# An antibody Fv against a serine/threonine protein kinase, one substitution at a time

The target is a serine/threonine protein kinase, possibly only one domain of it. Residues are numbered sequentially along each chain shown, with HC for the antibody's heavy chain and LC for its light chain.

Target sequence: MSPSWKQFGIKAEFVERVKVKMKNPATKERIKGLLEGITKYDLQDRAKVRKWAKTFAKILNEPLTETQEDQLVNFIIAQKIDPNNMLHLIKLYTMFR

Starting design: VH: QVQLVQSGAEVKKPGSSVKVSCKASGGSFDDAIISWVRQAPGQGLEWMGWILPLFGMTNYAQKFQGRVIITADESSNTAYMELNSLKSEDTAVYYCAKLDFEFSDDDIYDYTSYFTIWGQGTMVTVSS VL: DIVLTQTPLSLPVSLGDQASISCRSSQSLQNSNGNKQLHWYLQKPGQSPKLLIYKVSNRASGVPDRFSGSGSGTDFTLKISRVEAEDLGVYFCSQSPHLDNFTFGAGTKLELK

Predicted starting complex, target first:
Amino acid sequence: MSPSWKQFGIKAEFVERVKVKMKNPATKERIKGLLEGITKYDLQDRAKVRKWAKTFAKILNEPLTETQEDQLVNFIIAQKIDPNNMLHLIKLYTMFR
Amino acid sequence: QVQLVQSGAEVKKPGSSVKVSCKASGGSFDDAIISWVRQAPGQGLEWMGWILPLFGMTNYAQKFQGRVIITADESSNTAYMELNSLKSEDTAVYYCAKLDFEFSDDDIYDYTSYFTIWGQGTMVTVSS
Amino acid sequence: DIVLTQTPLSLPVSLGDQASISCRSSQSLQNSNGNKQLHWYLQKPGQSPKLLIYKVSNRASGVPDRFSGSGSGTDFTLKISRVEAEDLGVYFCSQSPHLDNFTFGAGTKLELK
């Protein structure tokens, strides 16, 4: 089955670079700090998700075009993520392996 | 094919601790949820906990909460299980195993999980 | 807590026999969406366990079709149509209704008469 993030136009090369950069413990801690306190309602707010995506990209030194921002926002909204639900986080993790 | 290779057998005294390693080879460790399961001699299997290395998430069986610490070092593709305050009842073979999840497209709660790849096991003997 | 009760605990057979192993759960393992949480593992002598059957009836990769699983609710069965020497060992049923609750049956030892 094709990964659902590819259907949103997200490139496999980008995903692999993110995975490699996330192995860095300091980068992980910065991303954890960024995600702290985010609610499921925040993750359905397109403006907030776009702002989060820009900050995430800056931390990872992965500049995004406006089209790439749109693709990430559309993907996140479609997942209907509840960050307090461990099953949602596991499912998200398994999409990217 | 991913393989899980564990550290060697250990003999420990009561009250001490043991740390068993589990190294993934032939594949990516970051794509795995690693679980620990033990088997006392002549007995069945007992789940201890799992780790999702990418998020640093762990989950422990209630019986072992407070005594077990599961960690991972992604750079070396190695997971660790540390069991503290050992007792003779902790004498067992300790396995690491890859925990796989299968999700439905329709419902996040329509999932299942099972252990697909097992390490060779590590005998830990606790005796005075 | 869910208890899995396997019967028999020991199953002596001759090669070529049909074998049947039961696993009974203290609570239903099938949710409202039909999600099946019952799995089977085989531990051959001196080896680690291996996944044999998942989701009640699905054979893991490389598992011969002489193995079949069935059941629903609280009653589950593993059958071997013709036992071969490589099938000897201990069979465990397992369930995982939650991320923090994995349980196993006590095991059924399949052994030669």

All structures and all changes in binding described here were computed by a model; none was measured in an experiment.

## Heavy-chain loops CDR-H3 and CDR-H2

Step 1 changed HC Asp100 to Glu, in CDR-H3. The variant ranked far higher than the starting design and became the working design. Asp100 had formed a salt bridge with the target's Arg97, and Glu100 kept it. Nearby, HC Leu52 gained packing on Ile90 and HC Phe55 on Lys32. Glu carries the same charge on a slightly longer side chain, which may suit Arg97 better, though the contacts don't account for so large a gain.

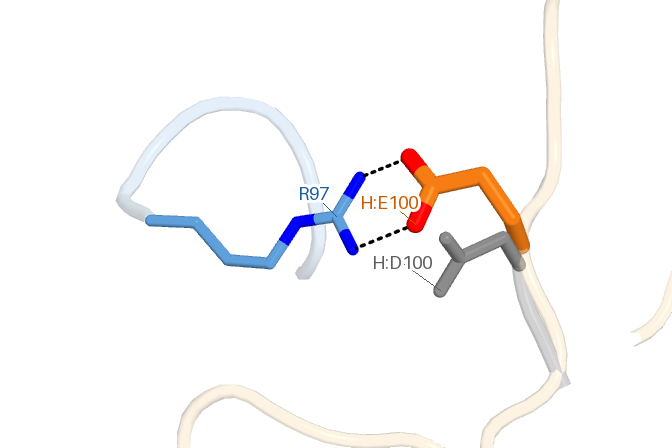
HC Asp100 to Glu beside the target's Arg97, with the old side chain in gray, the new one in orange and the target in blue. Dashes in these pictures mark polar contacts in a single prediction; the text goes by what most predictions agree on, which may be fewer bonds.

Step 2 took HC Leu52, in CDR-H2, to Gly. This was a far poorer predicted binder, so the substitution was dropped. Leu52 had packed on the target's Ile90 and Tyr93; Gly52 made no lasting contact. HC Pro53 picked up packing on Tyr93, but HC Ile33 lost its own, and the backbone hydrogen bond from HC Ala32 to Tyr93 also went. The likely reason is the loss of a greasy side chain from a largely nonpolar patch.

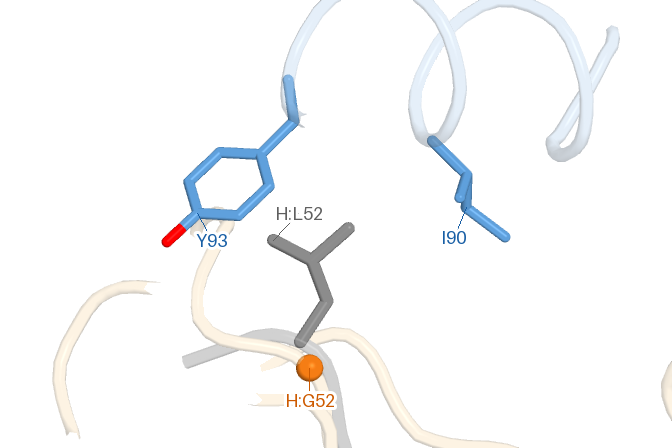
HC Leu52 to Gly, with the target's Ile90 and Tyr93.

Step 3 replaced HC Ile108, in CDR-H3, with Val. Predicted binding was about the same, and the working design stayed as it was. Both side chains packed on the target's Leu87, His88 and Lys91. Val is only slightly smaller and just as nonpolar, which probably explains the even result.

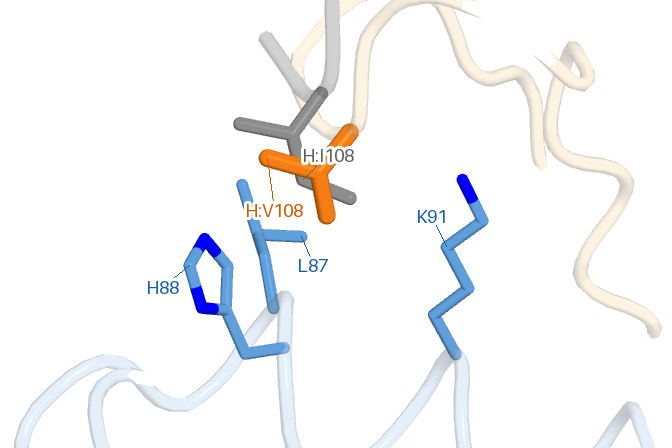
HC Ile108 to Val, with the target's Leu87, His88 and Lys91.

## The light chain's CDR-L3

Step 4 changed LC Leu99 to Asp. It was inferior by the score and was not kept. Leu99 had packed on the target's Met86, Leu87 and Ile90, while Asp99 held no steady contact with any of them. HC Leu52 also lost its packing on Ile90. A charged side chain is a poor match for three nonpolar neighbors, a plausible cause of the predicted loss.

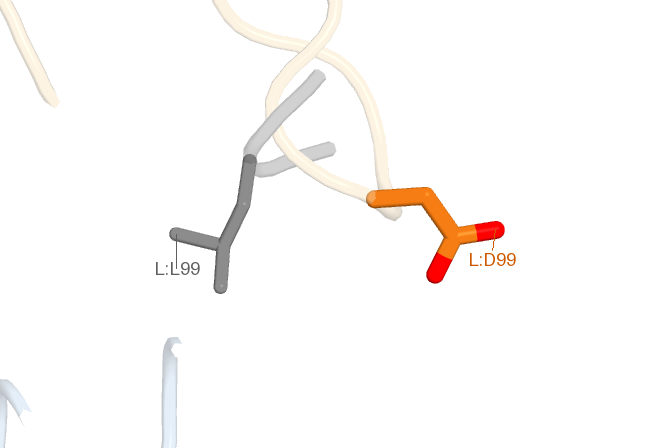
LC Leu99 to Asp, with the old binder laid onto the new pose and no target residue close enough to be drawn.

Step 5 turned the neighboring LC His98 into Pro. The two designs ranked about level, and His98 stayed. Neither residue made a steady contact with the target, so this position appears to matter little to the modelled interface.

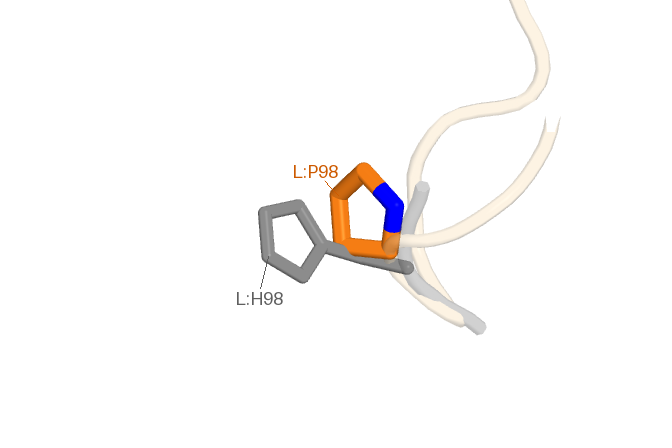
LC His98 to Pro, with no target residue close enough to be drawn.

## Aromatic residues of CDR-H3

Step 6 changed HC Phe103 to Leu. The substitution was predicted to impair binding and was rejected. Phe103 had packed on the target's Leu87, Ile90 and Lys91; Leu103 kept the last two but lost Leu87. HC Phe55 gained packing on Leu89 and Tyr93, yet HC Asp30 and HC Ala32 lost backbone hydrogen bonds to Tyr93, and HC Asp31 no longer packed on Arg97. The smaller side chain probably covers less of the nonpolar surface.

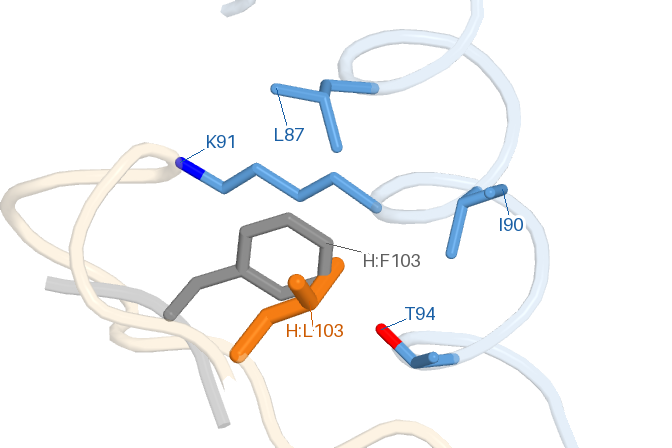
HC Phe103 to Leu, with the target's Leu87, Ile90, Lys91 and Thr94.

Step 7 put Gly in place of HC Phe101. It ranked far lower, and Phe101 was retained. Phe101 had packed on the target's Ile90. With Gly, the model could not place the binder reliably, so the new contacts can't be read. Losing the whole aromatic side chain may have removed something the predicted pose depended on.

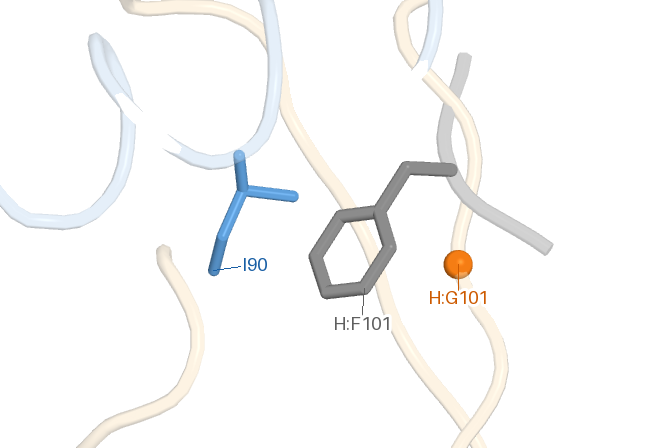
HC Phe101 to Gly, with the target's Ile90.

Step 8 changed HC Tyr109 to His. The result was a poorer predicted binder, and the working design did not change. Tyr109 had made a hydrogen bond to the target's Asn85 and packed on Leu87, whereas His109 had only marginal contact with either. The backbone hydrogen bond from HC Asp30 to Tyr93 was lost as well. The weaker contacts at Asn85 and Leu87 fit the lower rank.

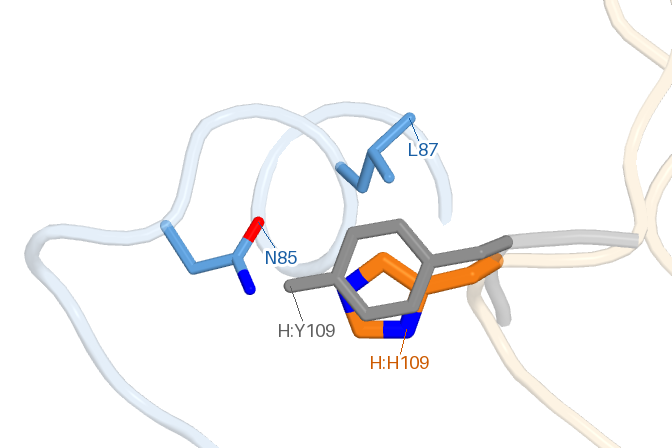
HC Tyr109 to His, with the target's Asn85 and Leu87.

## CDR-H2 and the target's lysines

Step 9 replaced HC Gly56 with Trp. This was superior by the score, and Trp56 was carried forward. Gly56 had made no steady contact; Trp56 packed on the target's Lys28 and Lys32. HC Pro53 gained a backbone hydrogen bond to Lys28, and HC Phe55 gained packing on Leu89 and Leu92. In exchange, HC Asp30 lost its backbone hydrogen bond to Tyr93, HC Asp31 its packing on Arg97 and HC Trp50 its packing on Met86. A large aromatic ring can pack well against lysine side chains, which probably helped.

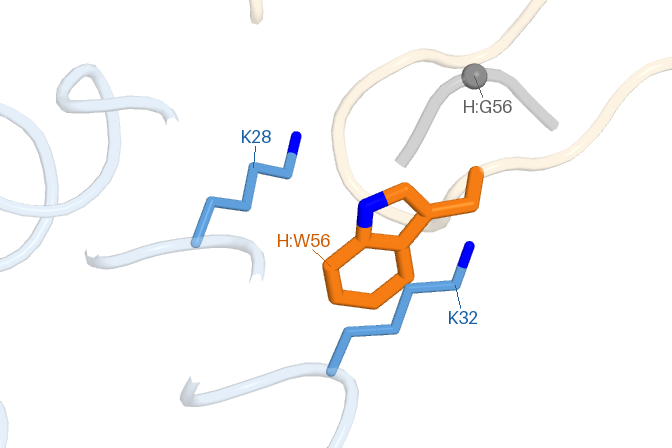
HC Gly56 to Trp, with the target's Lys28 and Lys32.

Step 10 changed HC Leu54 to Phe. Predicted binding became worse, so Leu54 remained. Leu54 had packed on the target's Tyr93. Phe54 did too, and added packing on Met22 and a backbone hydrogen bond to Lys28, while HC Asp30 gained a backbone hydrogen bond to Tyr93. Elsewhere, HC Ile33 lost its packing on Tyr93, HC Glu74 its packing on Lys28 and HC Phe101 its backbone hydrogen bond to Arg97. The bulkier ring may have cost more around it than it gained.

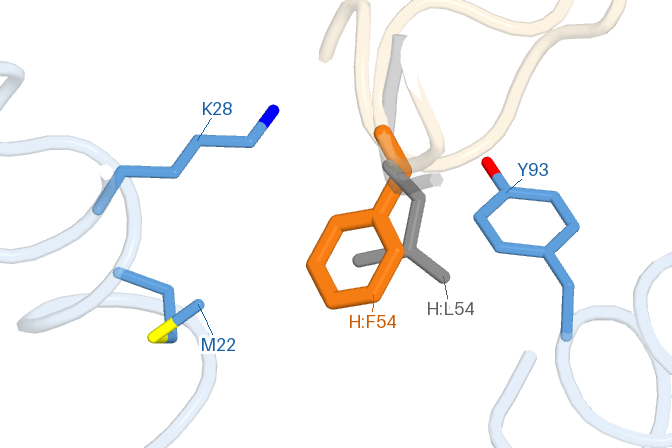
HC Leu54 to Phe, with the target's Met22, Lys28 and Tyr93.

## CDR-H1, with a return to CDR-H3

Step 11 trimmed HC Ala32, in CDR-H1, to Gly. The variant was a better predicted binder and became the working design. Both residues had only marginal contact with the target's Tyr93. HC Leu52 gained packing on Ile90 while HC Met57 lost it. These small exchanges don't explain the improvement.

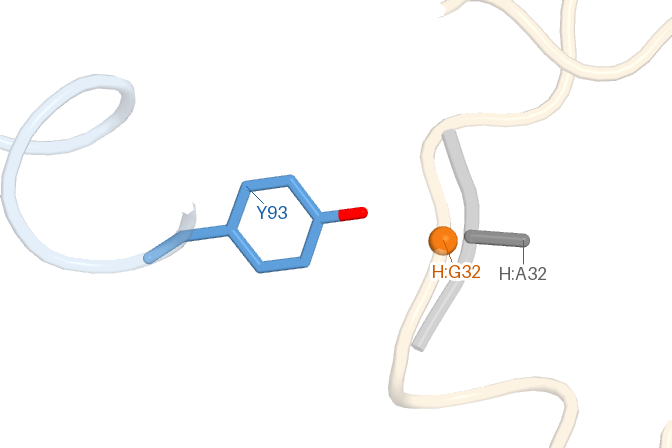
HC Ala32 to Gly, with the target's Tyr93.

Step 12 tried HC Ile108 to Val again, now on the updated working design. Once more the ranking was about the same, and Ile108 was kept. The packing on the target's Leu87, His88 and Lys91 was again preserved, in keeping with how alike the two side chains are.

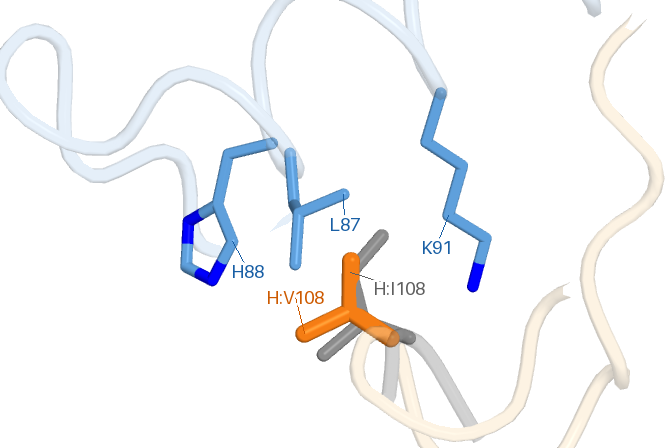
HC Ile108 to Val on the updated design, with the target's Leu87, His88 and Lys91.

Step 13 changed HC Asp31 to Leu. It was predicted to improve binding, and Leu31 joined the working design. Asp31 had reached the target's Tyr93 through a backbone hydrogen bond, but Leu31 made no steady contact. HC Phe29 gained a backbone hydrogen bond to Lys23 and HC Met57 regained packing on Ile90, while HC Glu74 lost its packing on Lys28. The contacts give no clear reason for the gain.

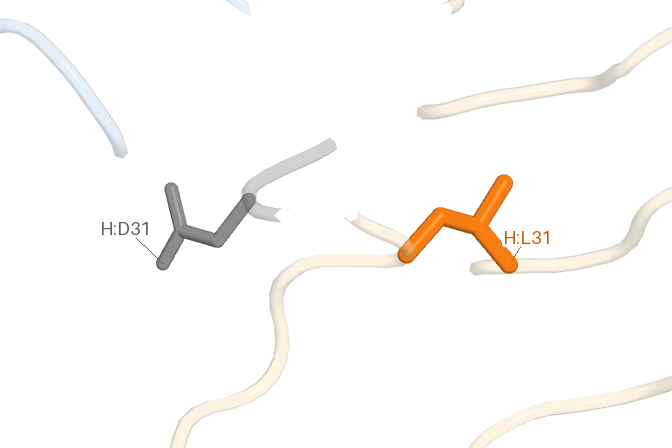
HC Asp31 to Leu, with the old binder laid onto the new pose and no target residue close enough to be drawn.

## The nonpolar patch and its edges

Step 14 changed LC Leu99 to Trp. The score barely separated the two, and Leu99 stayed. Trp99 still packed on the target's Met86 and Leu87 but not on Ile90, and HC Leu52 lost Ile90 too. HC Glu74 gained a backbone hydrogen bond to Lys23. Trp is larger but also largely nonpolar, which may be why the swap was tolerated.

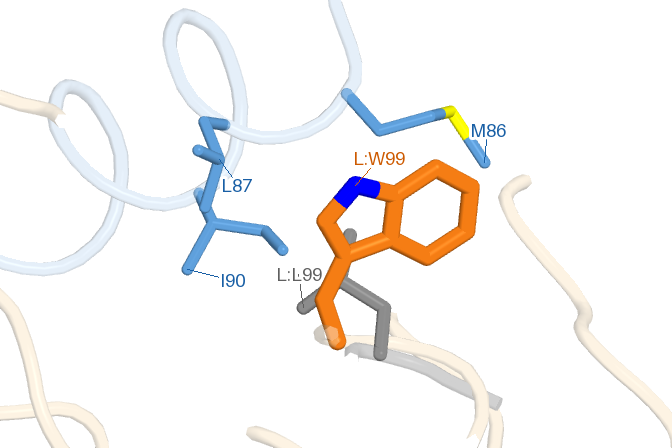
LC Leu99 to Trp, with the target's Met86, Leu87 and Ile90.

Step 15 took HC Leu52 to Phe. The new design ranked lower and was set aside. Phe52 still packed on the target's Ile90 and Tyr93, and HC Asp30 gained a hydrogen bond to Tyr93 as well as packing on it. However, HC Ile33 shifted its packing from Tyr93 to Ile90, HC Trp50 lost Ile90 and HC Phe55 lost Leu92. The larger ring may have disturbed its neighbors.

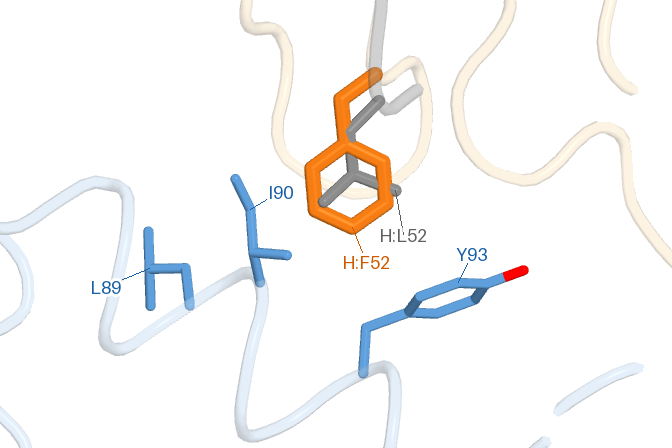
HC Leu52 to Phe, with the target's Leu89, Ile90 and Tyr93.

Step 16 changed HC Ile33 to Tyr. Binding was predicted to be far poorer, and Ile33 was retained. Ile33 had packed on the target's Tyr93; Tyr33 packed on both Tyr93 and Ile90. HC Asp30 gained a hydrogen bond to Tyr93 and packing on it, and HC Asn59 gained packing on Met86, while HC Leu52 lost Ile90. The added bulk and polarity may fit poorly here, but the contacts alone don't explain so large a drop.

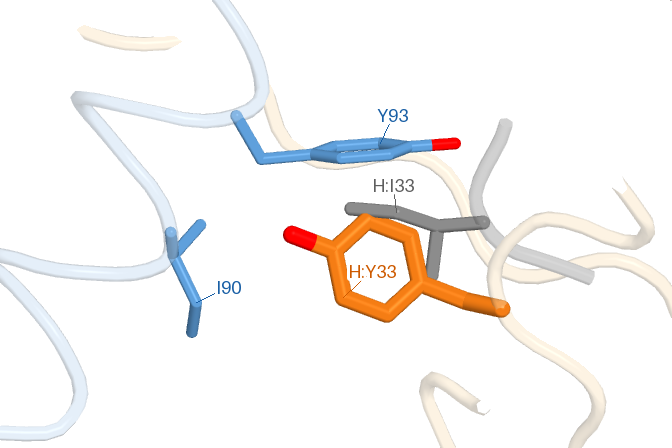
HC Ile33 to Tyr, with the target's Ile90 and Tyr93.

Step 17 replaced HC Leu52 with Ser. By the score this was far inferior, and Leu52 stayed in place. Its packing on the target's Ile90 and Tyr93 disappeared, and Ser52 made no steady contact. HC Asp30 gained a hydrogen bond to Tyr93 and HC Ile33 packing on Ile90, but HC Leu54 lost its backbone hydrogen bond to Lys28, HC Phe55 its packing on Leu92 and HC Met57 its packing on Ile90. A small polar side chain probably can't replace Leu's nonpolar contact.

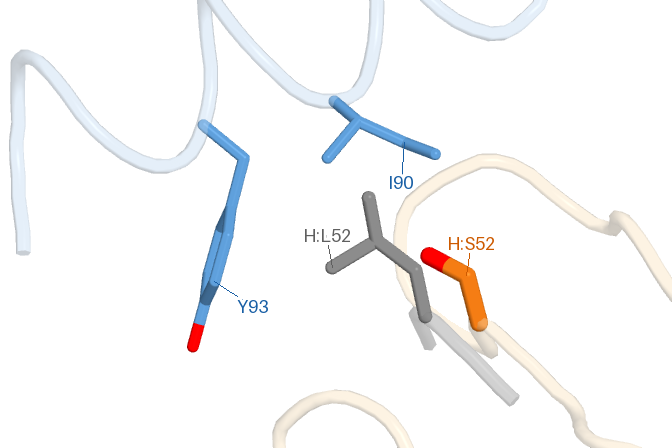
HC Leu52 to Ser, with the target's Ile90 and Tyr93.

Step 18 changed HC Tyr109 to Glu. Predicted binding was about the same, and Tyr109 was kept. Glu109 lost the hydrogen bond to the target's Asn85 and had only marginal contact with Leu87. HC Phe29 gained packing on Lys23, and HC Glu74 a backbone hydrogen bond to it. Whether these offset the loss is unclear.

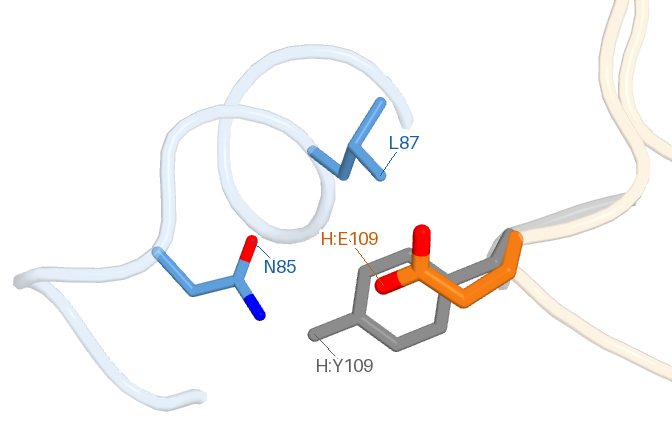
HC Tyr109 to Glu, with the target's Asn85 and Leu87.

## The final design and what this target wants

The best design overall was the one reached at step 13, carrying HC Asp100 to Glu, Gly56 to Trp, Ala32 to Gly and Asp31 to Leu. It ranked far higher than the starting design.

Final design: VH: QVQLVQSGAEVKKPGSSVKVSCKASGGSFDLGIISWVRQAPGQGLEWMGWILPLFWMTNYAQKFQGRVIITADESSNTAYMELNSLKSEDTAVYYCAKLEFEFSDDDIYDYTSYFTIWGQGTMVTVSS VL: DIVLTQTPLSLPVSLGDQASISCRSSQSLQNSNGNKQLHWYLQKPGQSPKLLIYKVSNRASGVPDRFSGSGSGTDFTLKISRVEAEDLGVYFCSQSPHLDNFTFGAGTKLELK

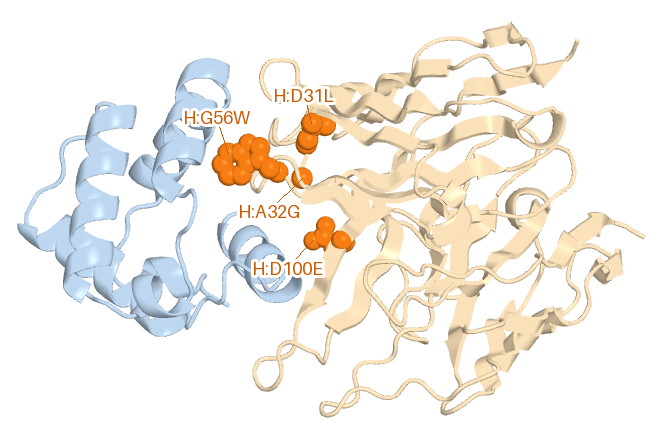
The whole final complex, with the target in pale blue, the binder in pale orange and the side chains that differ from the start as orange spheres.

The predictions favor a nonpolar core facing the target's Met86, Leu87, Ile90 and Tyr93. HC Leu52 is its most thoroughly tested position: Gly and Ser were far worse, and Phe was worse, so both nonpolar character and size seem to matter. HC Ile33 and HC Leu54 are also best left as they are, since larger aromatic residues ranked lower at both. HC Phe103 was preferred to Leu, and HC Phe101 should not be cut back to Gly. At HC 108, Ile and Val were interchangeable. LC 99 accepted Leu or Trp but not Asp.

Around this core, the target offers positive charge. An acidic residue at HC 100 suits Arg97, with Glu favored over Asp, and a broad aromatic residue at HC 56 suits Lys28 and Lys32. HC Glu74 forms a salt bridge with Lys28 in the final model, a sensible contact to keep although it was never varied.

Other lessons are less certain. Gly at HC 32 and Leu at HC 31 were favored without a clear contact to explain either. At HC 109, His ranked lower than Tyr while Glu held level, so the hydrogen bond to Asn85 may not be essential. LC 98 tolerated change. Above all, the predictions advise against putting small or polar residues in the nonpolar core, or adding bulk there without checking what its neighbors lose.